Substitutions in a nanobody against a DUF995 domain-containing protein

The target is a DUF995 domain-containing protein from Caulobacteraceae.

Target sequence: MLPMIFALALSAAPAPQSNAMGGDWVVDLSAKESEPYFKGMSLVLEADGRVTGSFYDSAIEAGRWREARGRTCVSFRTSEGKGPYHTSACLKGGAVEGQTWAEHRNFVFVWNARRATPADRAAPWW

Starting nanobody (the binder), numbered sequentially like the target: QVQLQESGGGLVQAGGSLRLSCAASGSIFSNDEMGWYRQAPGKQREFVAISYRGRTFYAGSVKGRFTISRDNAKNTVYLQMNSLEPEDTAVYYCNVKAFLSQYWGQGTQVTVSA

Backbone model:
């Protein structure tokens, strides 16, 4: 009497679900189309509500995210050594809409971002 | 809050060399993107060379002939242009991108005669 061996088919576990706002983004800082100005943003939205990554080559500090009112939004701080920049941004229709407030410069910049491609990550401004 | 002043343009025969300079006033960090663009008559402004985060990048048409360098103590970027060709004739513009802000110089004319 041979024992019947059940071979368990190991299917690959689904990759951990990442928040749709996570990943690499191209931030469009252009004031006009004839003067392109792009920089990178990389976001990791952690399950505990933290946001880590980078914005404009600066490490994200004190980053938080929340999903509420049908929106996923992040808020975070960056610094380039002269003072803080505060960013608030939300995912909308596969793009990110955001603004960055630099109180120490009396300045707000409103921007959009799109998903980065491999070509974008190879660009001189990345 | 940042002002850029280009210099070093002029008329040169094909095969010659020129060195462009761009002095920046105001606060610039050593990792800010500084670079050169050019615009020939009837054409769109095009990328020439960028210095960013200690790296340099060149347009294919100038690679091997042009060299960008910078002196962070003087807030100045240079473009050494060797083996100049008539197709290099353009107004050359200095550009600085300093965290959410972008600045342009007024341009310096480079003319390469056959």

No binding was measured; every structure and outcome here is a computed prediction.

Trial 1. Q: Is Leu100Ala predicted to make the binder stick better than the starting design? A: No, predicted binding is worse. Leu100, in the binder's CDR3 loop, rests against target Leu29, Tyr85, Thr100 and Phe107. Alanine keeps the backbone hydrogen bond to target Tyr37 but packs only against target Phe109. A lone methyl group probably makes too little use of this largely hydrophobic patch.

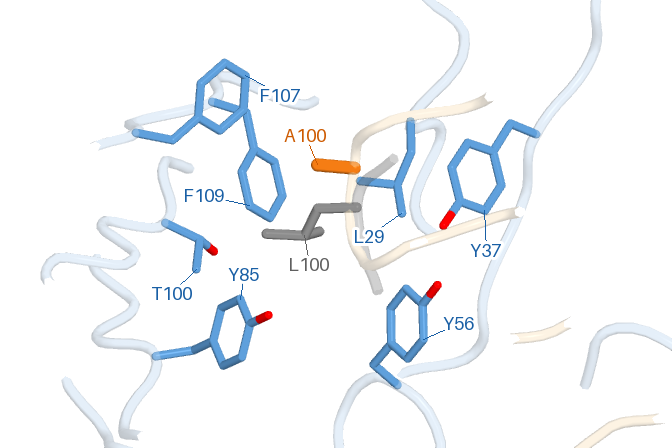
Leu100Ala near target Leu29, Tyr85 and Phe107, with the old side chain gray, the new one orange and target residues blue. Throughout, dashed lines are the polar contacts of just the one model drawn; the discussion ignores those that don't recur across predictions.

Trial 2. Q: Is Tyr52Val/Arg53His expected to at least match the best design so far? A: No, it is predicted to fall short. In CDR2, Tyr52 hydrogen-bonds to target Asp57 and lies against target Trp125, whereas valine only grazes target Pro124. His53 still touches Asp57 but lacks arginine's salt bridge to it and hydrogen bond to the target's Trp126 backbone. A mostly neutral histidine may suit the aspartate less well, though either substitution could be responsible.

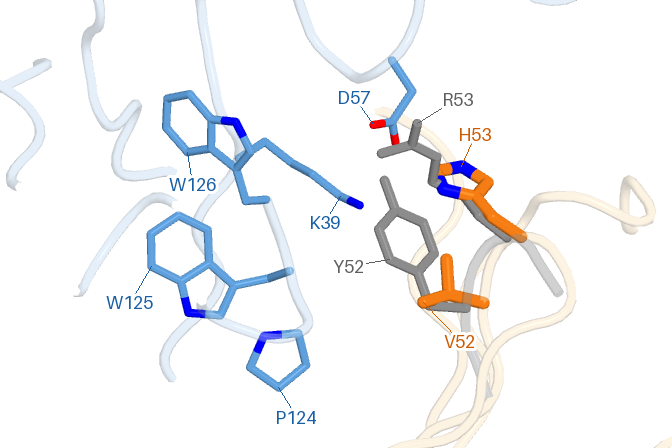
Tyr52Val/Arg53His near target Asp57, Pro124, Trp125 and Trp126.

Trial 3. Q: Should I expect Arg53Lys/Ala98Arg to boost binding? A: Yes, a boost is predicted, and both substitutions are carried forward. Lysine stays positive, preserving the salt bridge to target Asp57 and the hydrogen bond to the target's Trp126 backbone. Arg98 in CDR3, like alanine before it, only brushes target Tyr37 and Tyr56. The contacts do not explain the gain or show which substitution supplies it.

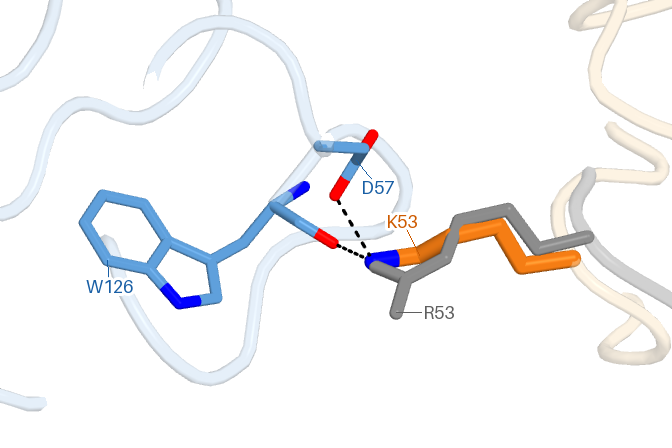
Arg53Lys beside target Asp57 and Trp126.

Trial 4. Q: Is Lys97Glu/Phe99Tyr worth synthesizing for tighter binding? A: No, it is predicted to bind far worse. In CDR3, Lys97 lies against target Tyr37, and Phe99 nestles among target Phe55, Tyr56, Glu80 and Tyr85. The variant cannot be placed reliably, so its contacts are unknown. Reversing a charge near the target's acidic residues is a plausible cause, but the added hydroxyl is not ruled out.

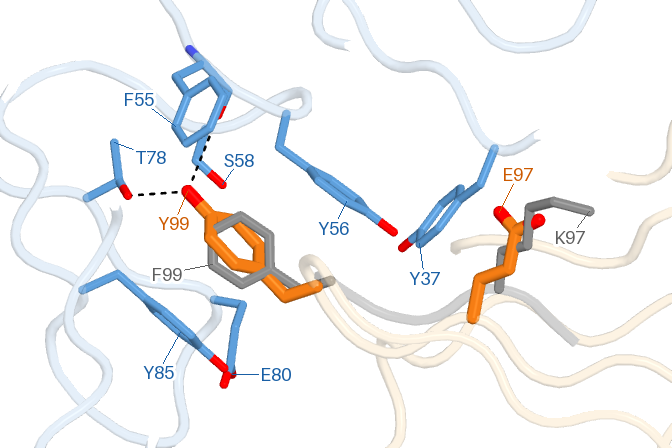
Lys97Glu/Phe99Tyr with target Tyr37, Phe55, Tyr56 and Tyr85.

Trial 5. Q: If we introduced Tyr52Phe/Phe99Tyr, should we expect improvement? A: No, little change is predicted, and neither is kept. Phe52 still packs against target Lys39 and Trp125 but has no hydroxyl for target Asp57. Tyr99 retains the ring's contacts and adds hydrogen bonds to target Thr78 and the target's Phe55 backbone. The effects may cancel, but tyrosine appears tolerable here, which points toward Lys97Glu as the problem in trial 4.

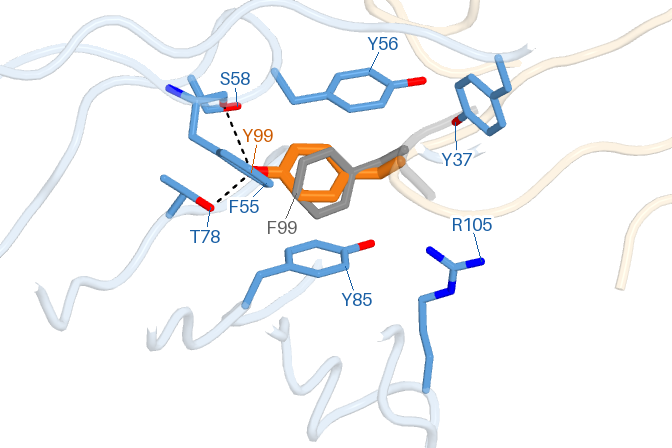
Phe99Tyr among target Phe55, Tyr56, Thr78 and Tyr85.

Trial 6. Q: Does Phe99Leu/Gln102Leu lose predicted affinity? A: Yes, the modelled loss is large. Leu99 keeps its backbone hydrogen bonds to target Tyr56 and Arg105 but no longer reaches target Phe55 or Glu80. Leu102, also in CDR3, stays against target Tyr37 but cannot make glutamine's hydrogen bond to the target's Glu35 backbone. Losing either the ring or the amide could matter.

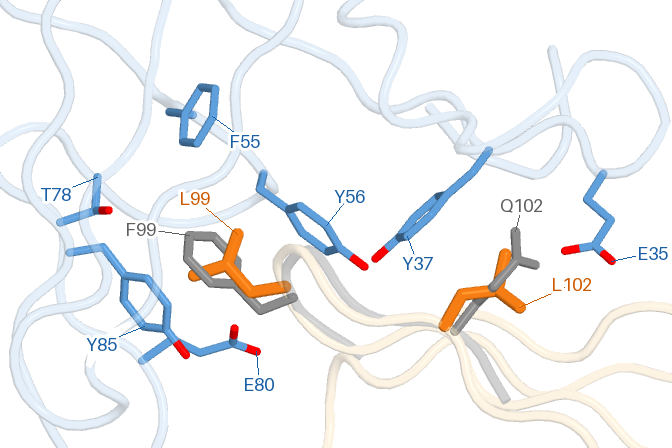
Phe99Leu/Gln102Leu near target Glu35, Tyr37, Phe55 and Tyr56.

Trial 7. Q: Does Tyr52His/Phe99Pro make the binder stick better in the model? A: No, predicted binding is far worse. His52 gives up tyrosine's packing against target Lys39 and Trp125 and only skims target Asp57. Pro99 loses target Phe55 and the backbone hydrogen bond to target Tyr56, as fits a small residue with no backbone NH. New backbone bonds from binder Arg98 to target Tyr37 and Tyr56 apparently cannot compensate.

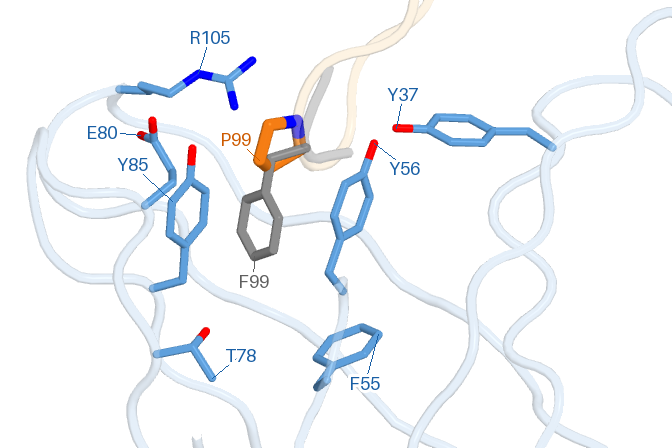
Phe99Pro near target Phe55, Tyr56, Tyr85 and Arg105.

Trial 8. Q: I need a binder at least as good as the best design so far; does Leu100Pro clear that bar? A: Yes, it is predicted to surpass it and is carried forward. Proline stays against target Phe107 and Phe109 but gives up target Leu29, Tyr85 and Thr100 and the backbone bond to target Tyr37. Binder Phe99 now covers all of these, while binder Phe29 and Ser30 in CDR1 engage target Glu80. Proline may hold the loop in a shape that seats the neighbouring ring better, which alanine's methyl would not do.

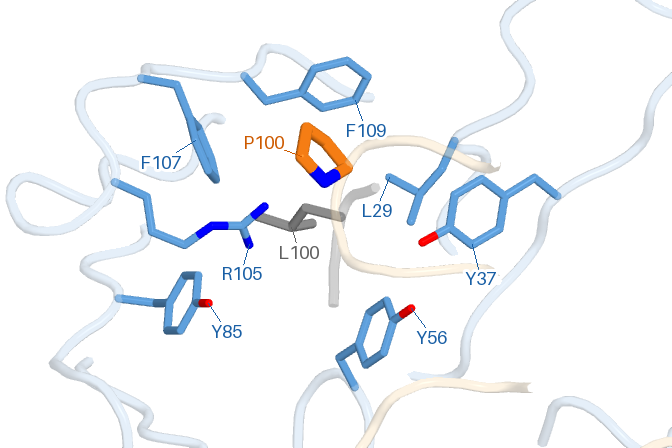
Leu100Pro near target Leu29, Tyr37, Phe107 and Phe109.

Trial 9. Q: Should I expect Asn31Tyr to boost binding? A: No, a decline is predicted. Asn31 in CDR1 touches target Tyr56 and Glu80, while tyrosine keeps only Glu80. Binder Phe29 also comes away from target Glu80, Lys82 and Arg105, suggesting that the bulkier side chain displaces the loop.

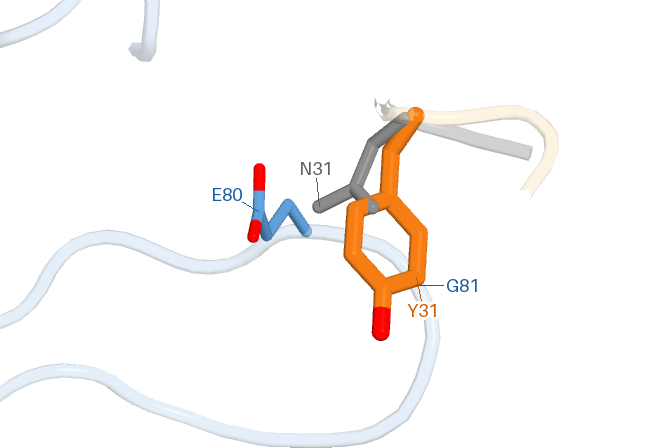
Asn31Tyr near target Glu80 and Gly81, with the old binder laid onto the new pose.

Trial 10. Q: Is Tyr52Asn worth synthesizing for tighter binding? A: Probably not; predicted binding is about the same, and it is not kept. Asparagine trades the ring's packing against target Lys39, Asp57 and Trp125 for a hydrogen bond to the target's Pro124 backbone. A small amide can apparently stand in for the ring here.

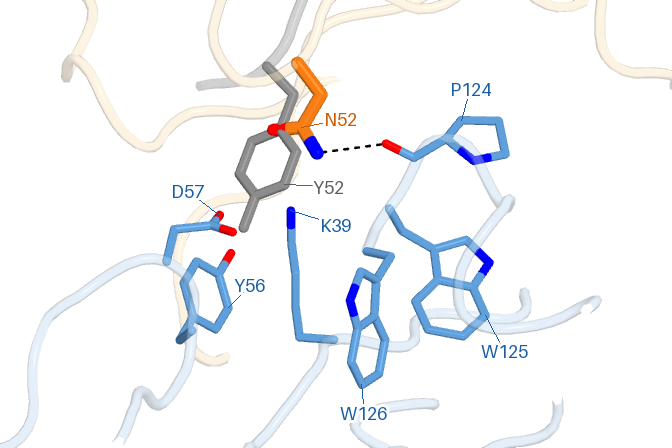
Tyr52Asn near target Lys39, Asp57, Pro124 and Trp125.

Trial 11. Q: If we introduced Tyr52Asp/Phe99Glu, should we expect improvement? A: No, a steep decline is predicted, with no dependable model of the complex. Tyr52 lies beside target Asp57, and Phe99 fills a pocket lined by target Leu29, Phe55, Tyr56, Tyr85, Phe107 and Phe109. Charge repulsion at the first site and burial of a carboxylate at the second are both plausible penalties.

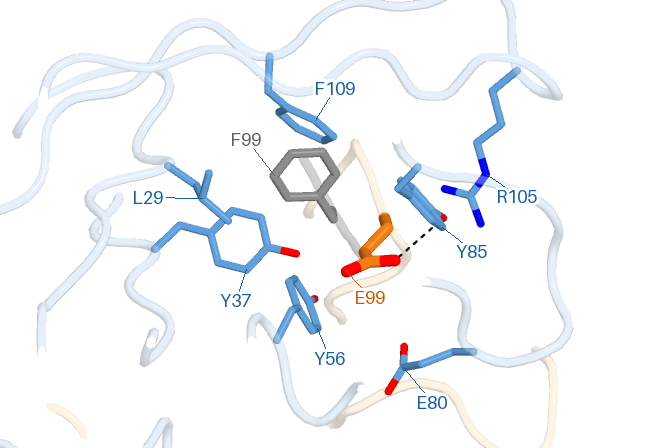
Phe99Glu with target Leu29, Tyr56, Tyr85 and Phe109.

Trial 12. Q: Does Phe29His/Arg98Lys lose predicted affinity? A: Yes, it is computed to bind less well. His29 keeps target Lys82 but loses phenylalanine's contact with target Glu80 and Arg105. Lys98 still touches Arg105 but brings a like charge close to it and lacks arginine's backbone bond to target Tyr37. Arginine's more diffuse charge may suit this neighbour better, though the two substitutions cannot be separated.

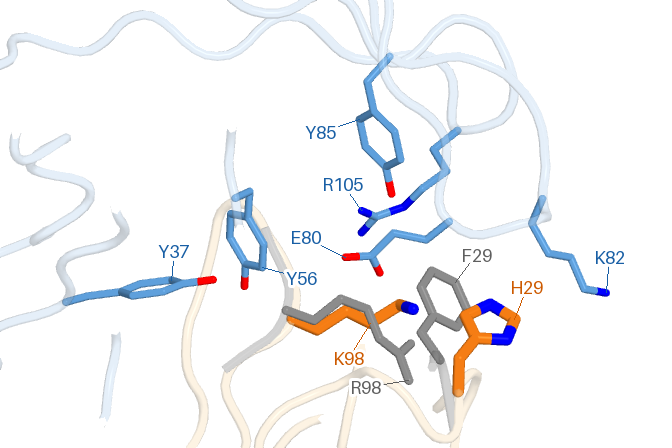
Phe29His/Arg98Lys near target Tyr37, Glu80, Lys82 and Arg105.

Trial 13. Q: Is Lys53Tyr predicted to make the binder stick better? A: No, modelled binding is far worse. Lysine lies against target Asp57, whereas tyrosine hydrogen-bonds to the target's Glu80 backbone, and binder Phe29 and Ser30 lose their hold on Glu80. Putting a neutral ring in place of the positive charge beside Asp57 probably unsettles the pose, echoing the histidine in trial 2.

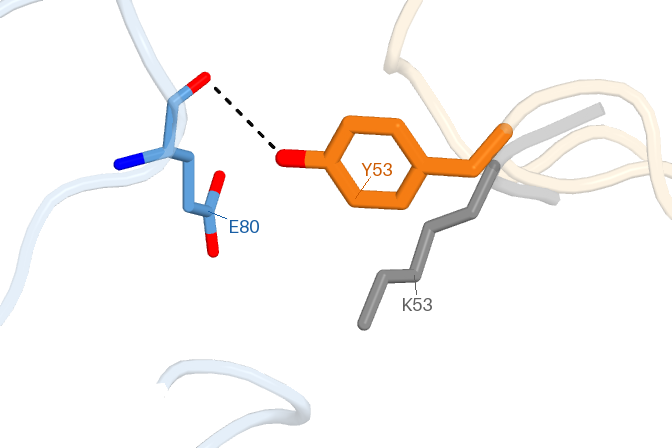
Lys53Tyr near target Glu80, with the old binder laid onto the new pose.

Trial 14. Q: Is Tyr52Asn/Ser101Trp expected to at least match the best design so far? A: Yes, it is predicted to surpass it, and both are carried forward. Asn52 again bonds to the target's Pro124 backbone. Trp101 in CDR3 keeps serine's backbone bond to target Tyr37 and adds packing against target Phe107 and Phe109. Since Tyr52Asn alone changed little in trial 10, the gain likely comes from the indole covering these aromatic rings.

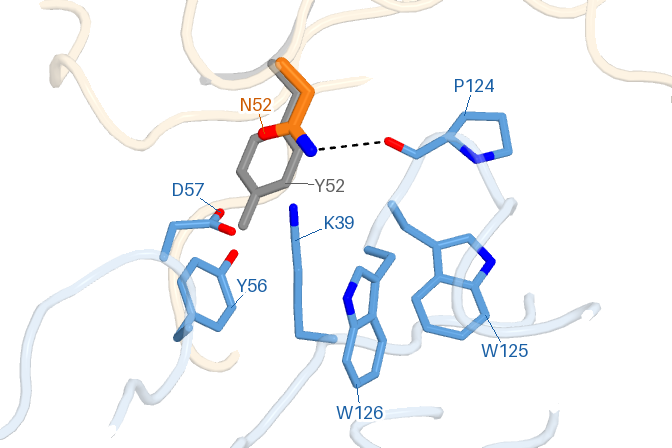
Tyr52Asn with target Lys39, Asp57, Pro124 and Trp125.

Trial 15. Q: Should I expect Phe29Ser/Trp101Glu to boost binding? A: No, predicted binding declines. Phe29 rests on target Lys82, whereas serine finds no lasting partner. Glu101 keeps the backbone bond to target Tyr37 but leaves target Phe107 and Phe109. Both substitutions remove nonpolar surface, and a new salt bridge from binder Arg98 to target Glu80 seems insufficient to offset that.

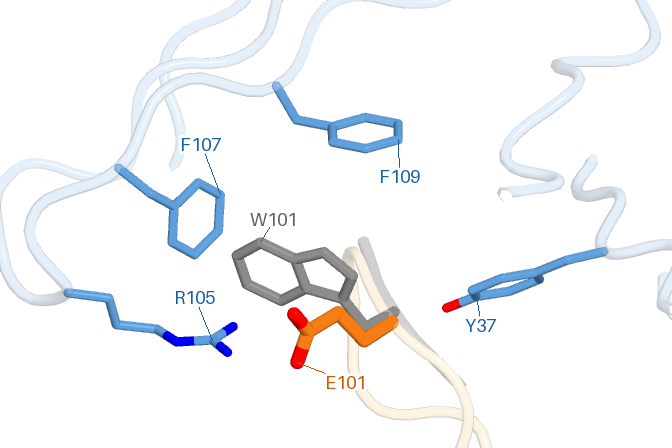
Trp101Glu near target Tyr37, Phe107 and Phe109.

Trial 16. Q: Is Phe57Tyr/Pro100Phe worth synthesizing for tighter binding? A: No, it is predicted to bind worse. Binder Tyr57 in CDR2 meets target Pro124 just as phenylalanine does. Phe100 reaches beyond proline's contacts to target Leu29, Phe55, Tyr56, Tyr85 and Thr100, but binder Asn31 loses target Ser58 and Glu80, and binder Lys97 loses its backbone bond to target Tyr56. The new ring may compete with binder Phe99 for the pocket, although Tyr57 could contribute too.

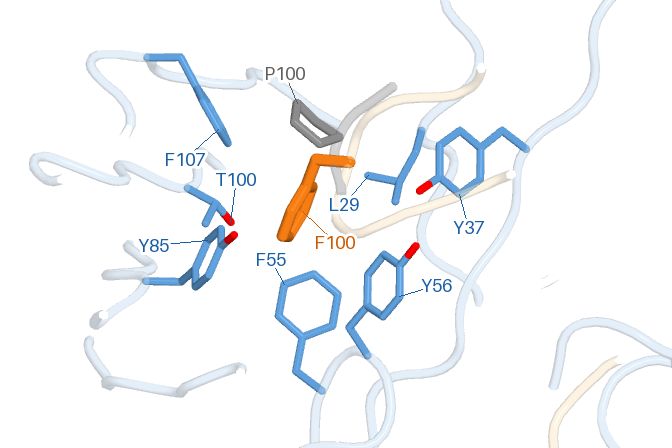
Pro100Phe among target Leu29, Phe55, Tyr56, Tyr85 and Phe107.

Trial 17. Q: If we introduced Asn31Arg/Phe99Ile, should we expect improvement? A: No, a decline is predicted. Arg31 still touches target Glu80 but lacks asparagine's hydrogen bonds to target Ser58 and the target's Tyr56 backbone. Ile99 keeps its backbone bonds and picks up target Phe109, yet loses target Leu29, Phe55, Thr100 and Phe107. Either an overlong side chain at 31 or an underfilled pocket could account for this.

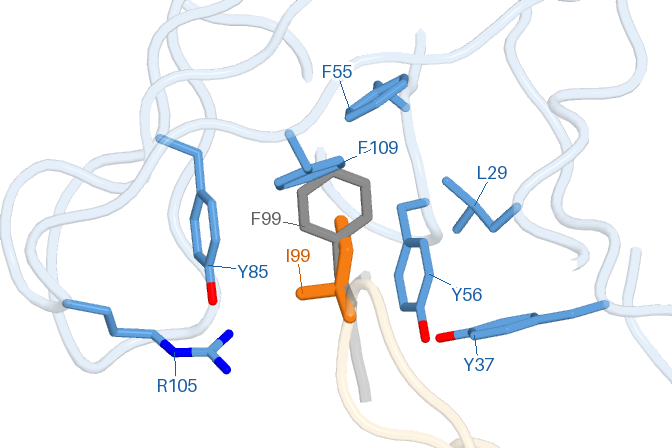
Phe99Ile among target Leu29, Phe55, Tyr56, Tyr85 and Phe109.

Trial 18. Q: Does Arg98Ser/Pro100Met lose predicted affinity? A: Yes, the computed loss is large. Ser98 gives up arginine's packing against target Arg105 and backbone bond to target Tyr37. Met100 extends to target Leu29, Phe55, Tyr56 and Thr100, while binder Phe99 loses Leu29 and binder Asn31 loses target Ser58 and Glu80. The resemblance to trial 16 suggests that the loop shifts without proline, though the missing arginine may also matter.

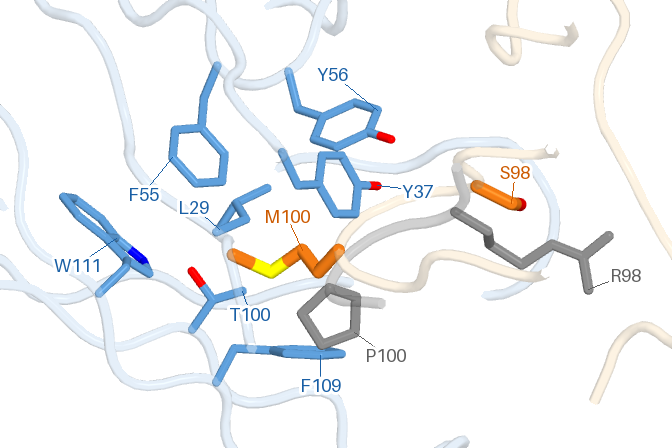
Arg98Ser/Pro100Met near target Leu29, Tyr37, Phe55 and Tyr56.

The best design overall comes from trial 14 and carries Tyr52Asn/Arg53Lys/Ala98Arg/Leu100Pro/Ser101Trp. It is predicted to bind far better than the starting design, with a confidently modelled interface.

Final sequence: QVQLQESGGGLVQAGGSLRLSCAASGSIFSNDEMGWYRQAPGKQREFVAISNKGRTFYAGSVKGRFTISRDNAKNTVYLQMNSLEPEDTAVYYCNVKRFPWQYWGQGTQVTVSA

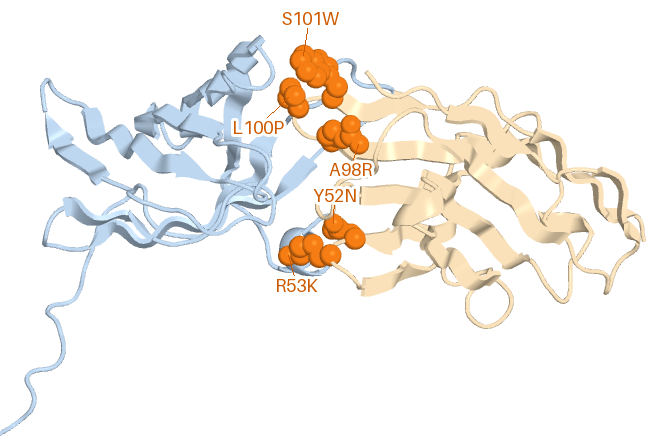
The final complex, with the target pale blue, the binder pale orange and side chains that differ from the start shown as orange spheres.

The predictions favor a CDR3 that bonds through its backbone to target Tyr37, Tyr56 and Arg105 and seats an aromatic ring from position 99 among target Leu29, Phe55, Tyr56, Tyr85 and Phe107. Beside that ring, they favor proline at binder position 100 and tryptophan at 101, covering target Phe107 and Phe109. Binder Lys97, Arg98 and Gln102 appear worth keeping, though each was changed only alongside another substitution.

Outside CDR3, the predictions favor a positive side chain at binder position 53 facing target Asp57, a compact asparagine at 31 and, more tentatively, phenylalanine at 29. Position 52 accepts tyrosine or asparagine. Binder Glu33 and Trp104 contact target Lys39 and Glu35, respectively, but are untested.

The predictions argue against alanine at binder position 100 and tyrosine at 31 or 53. On evidence from paired substitutions only, they also discourage nonaromatic residues at 99, large residues in place of Pro100, and acidic side chains at 52, 97, 99 or 101.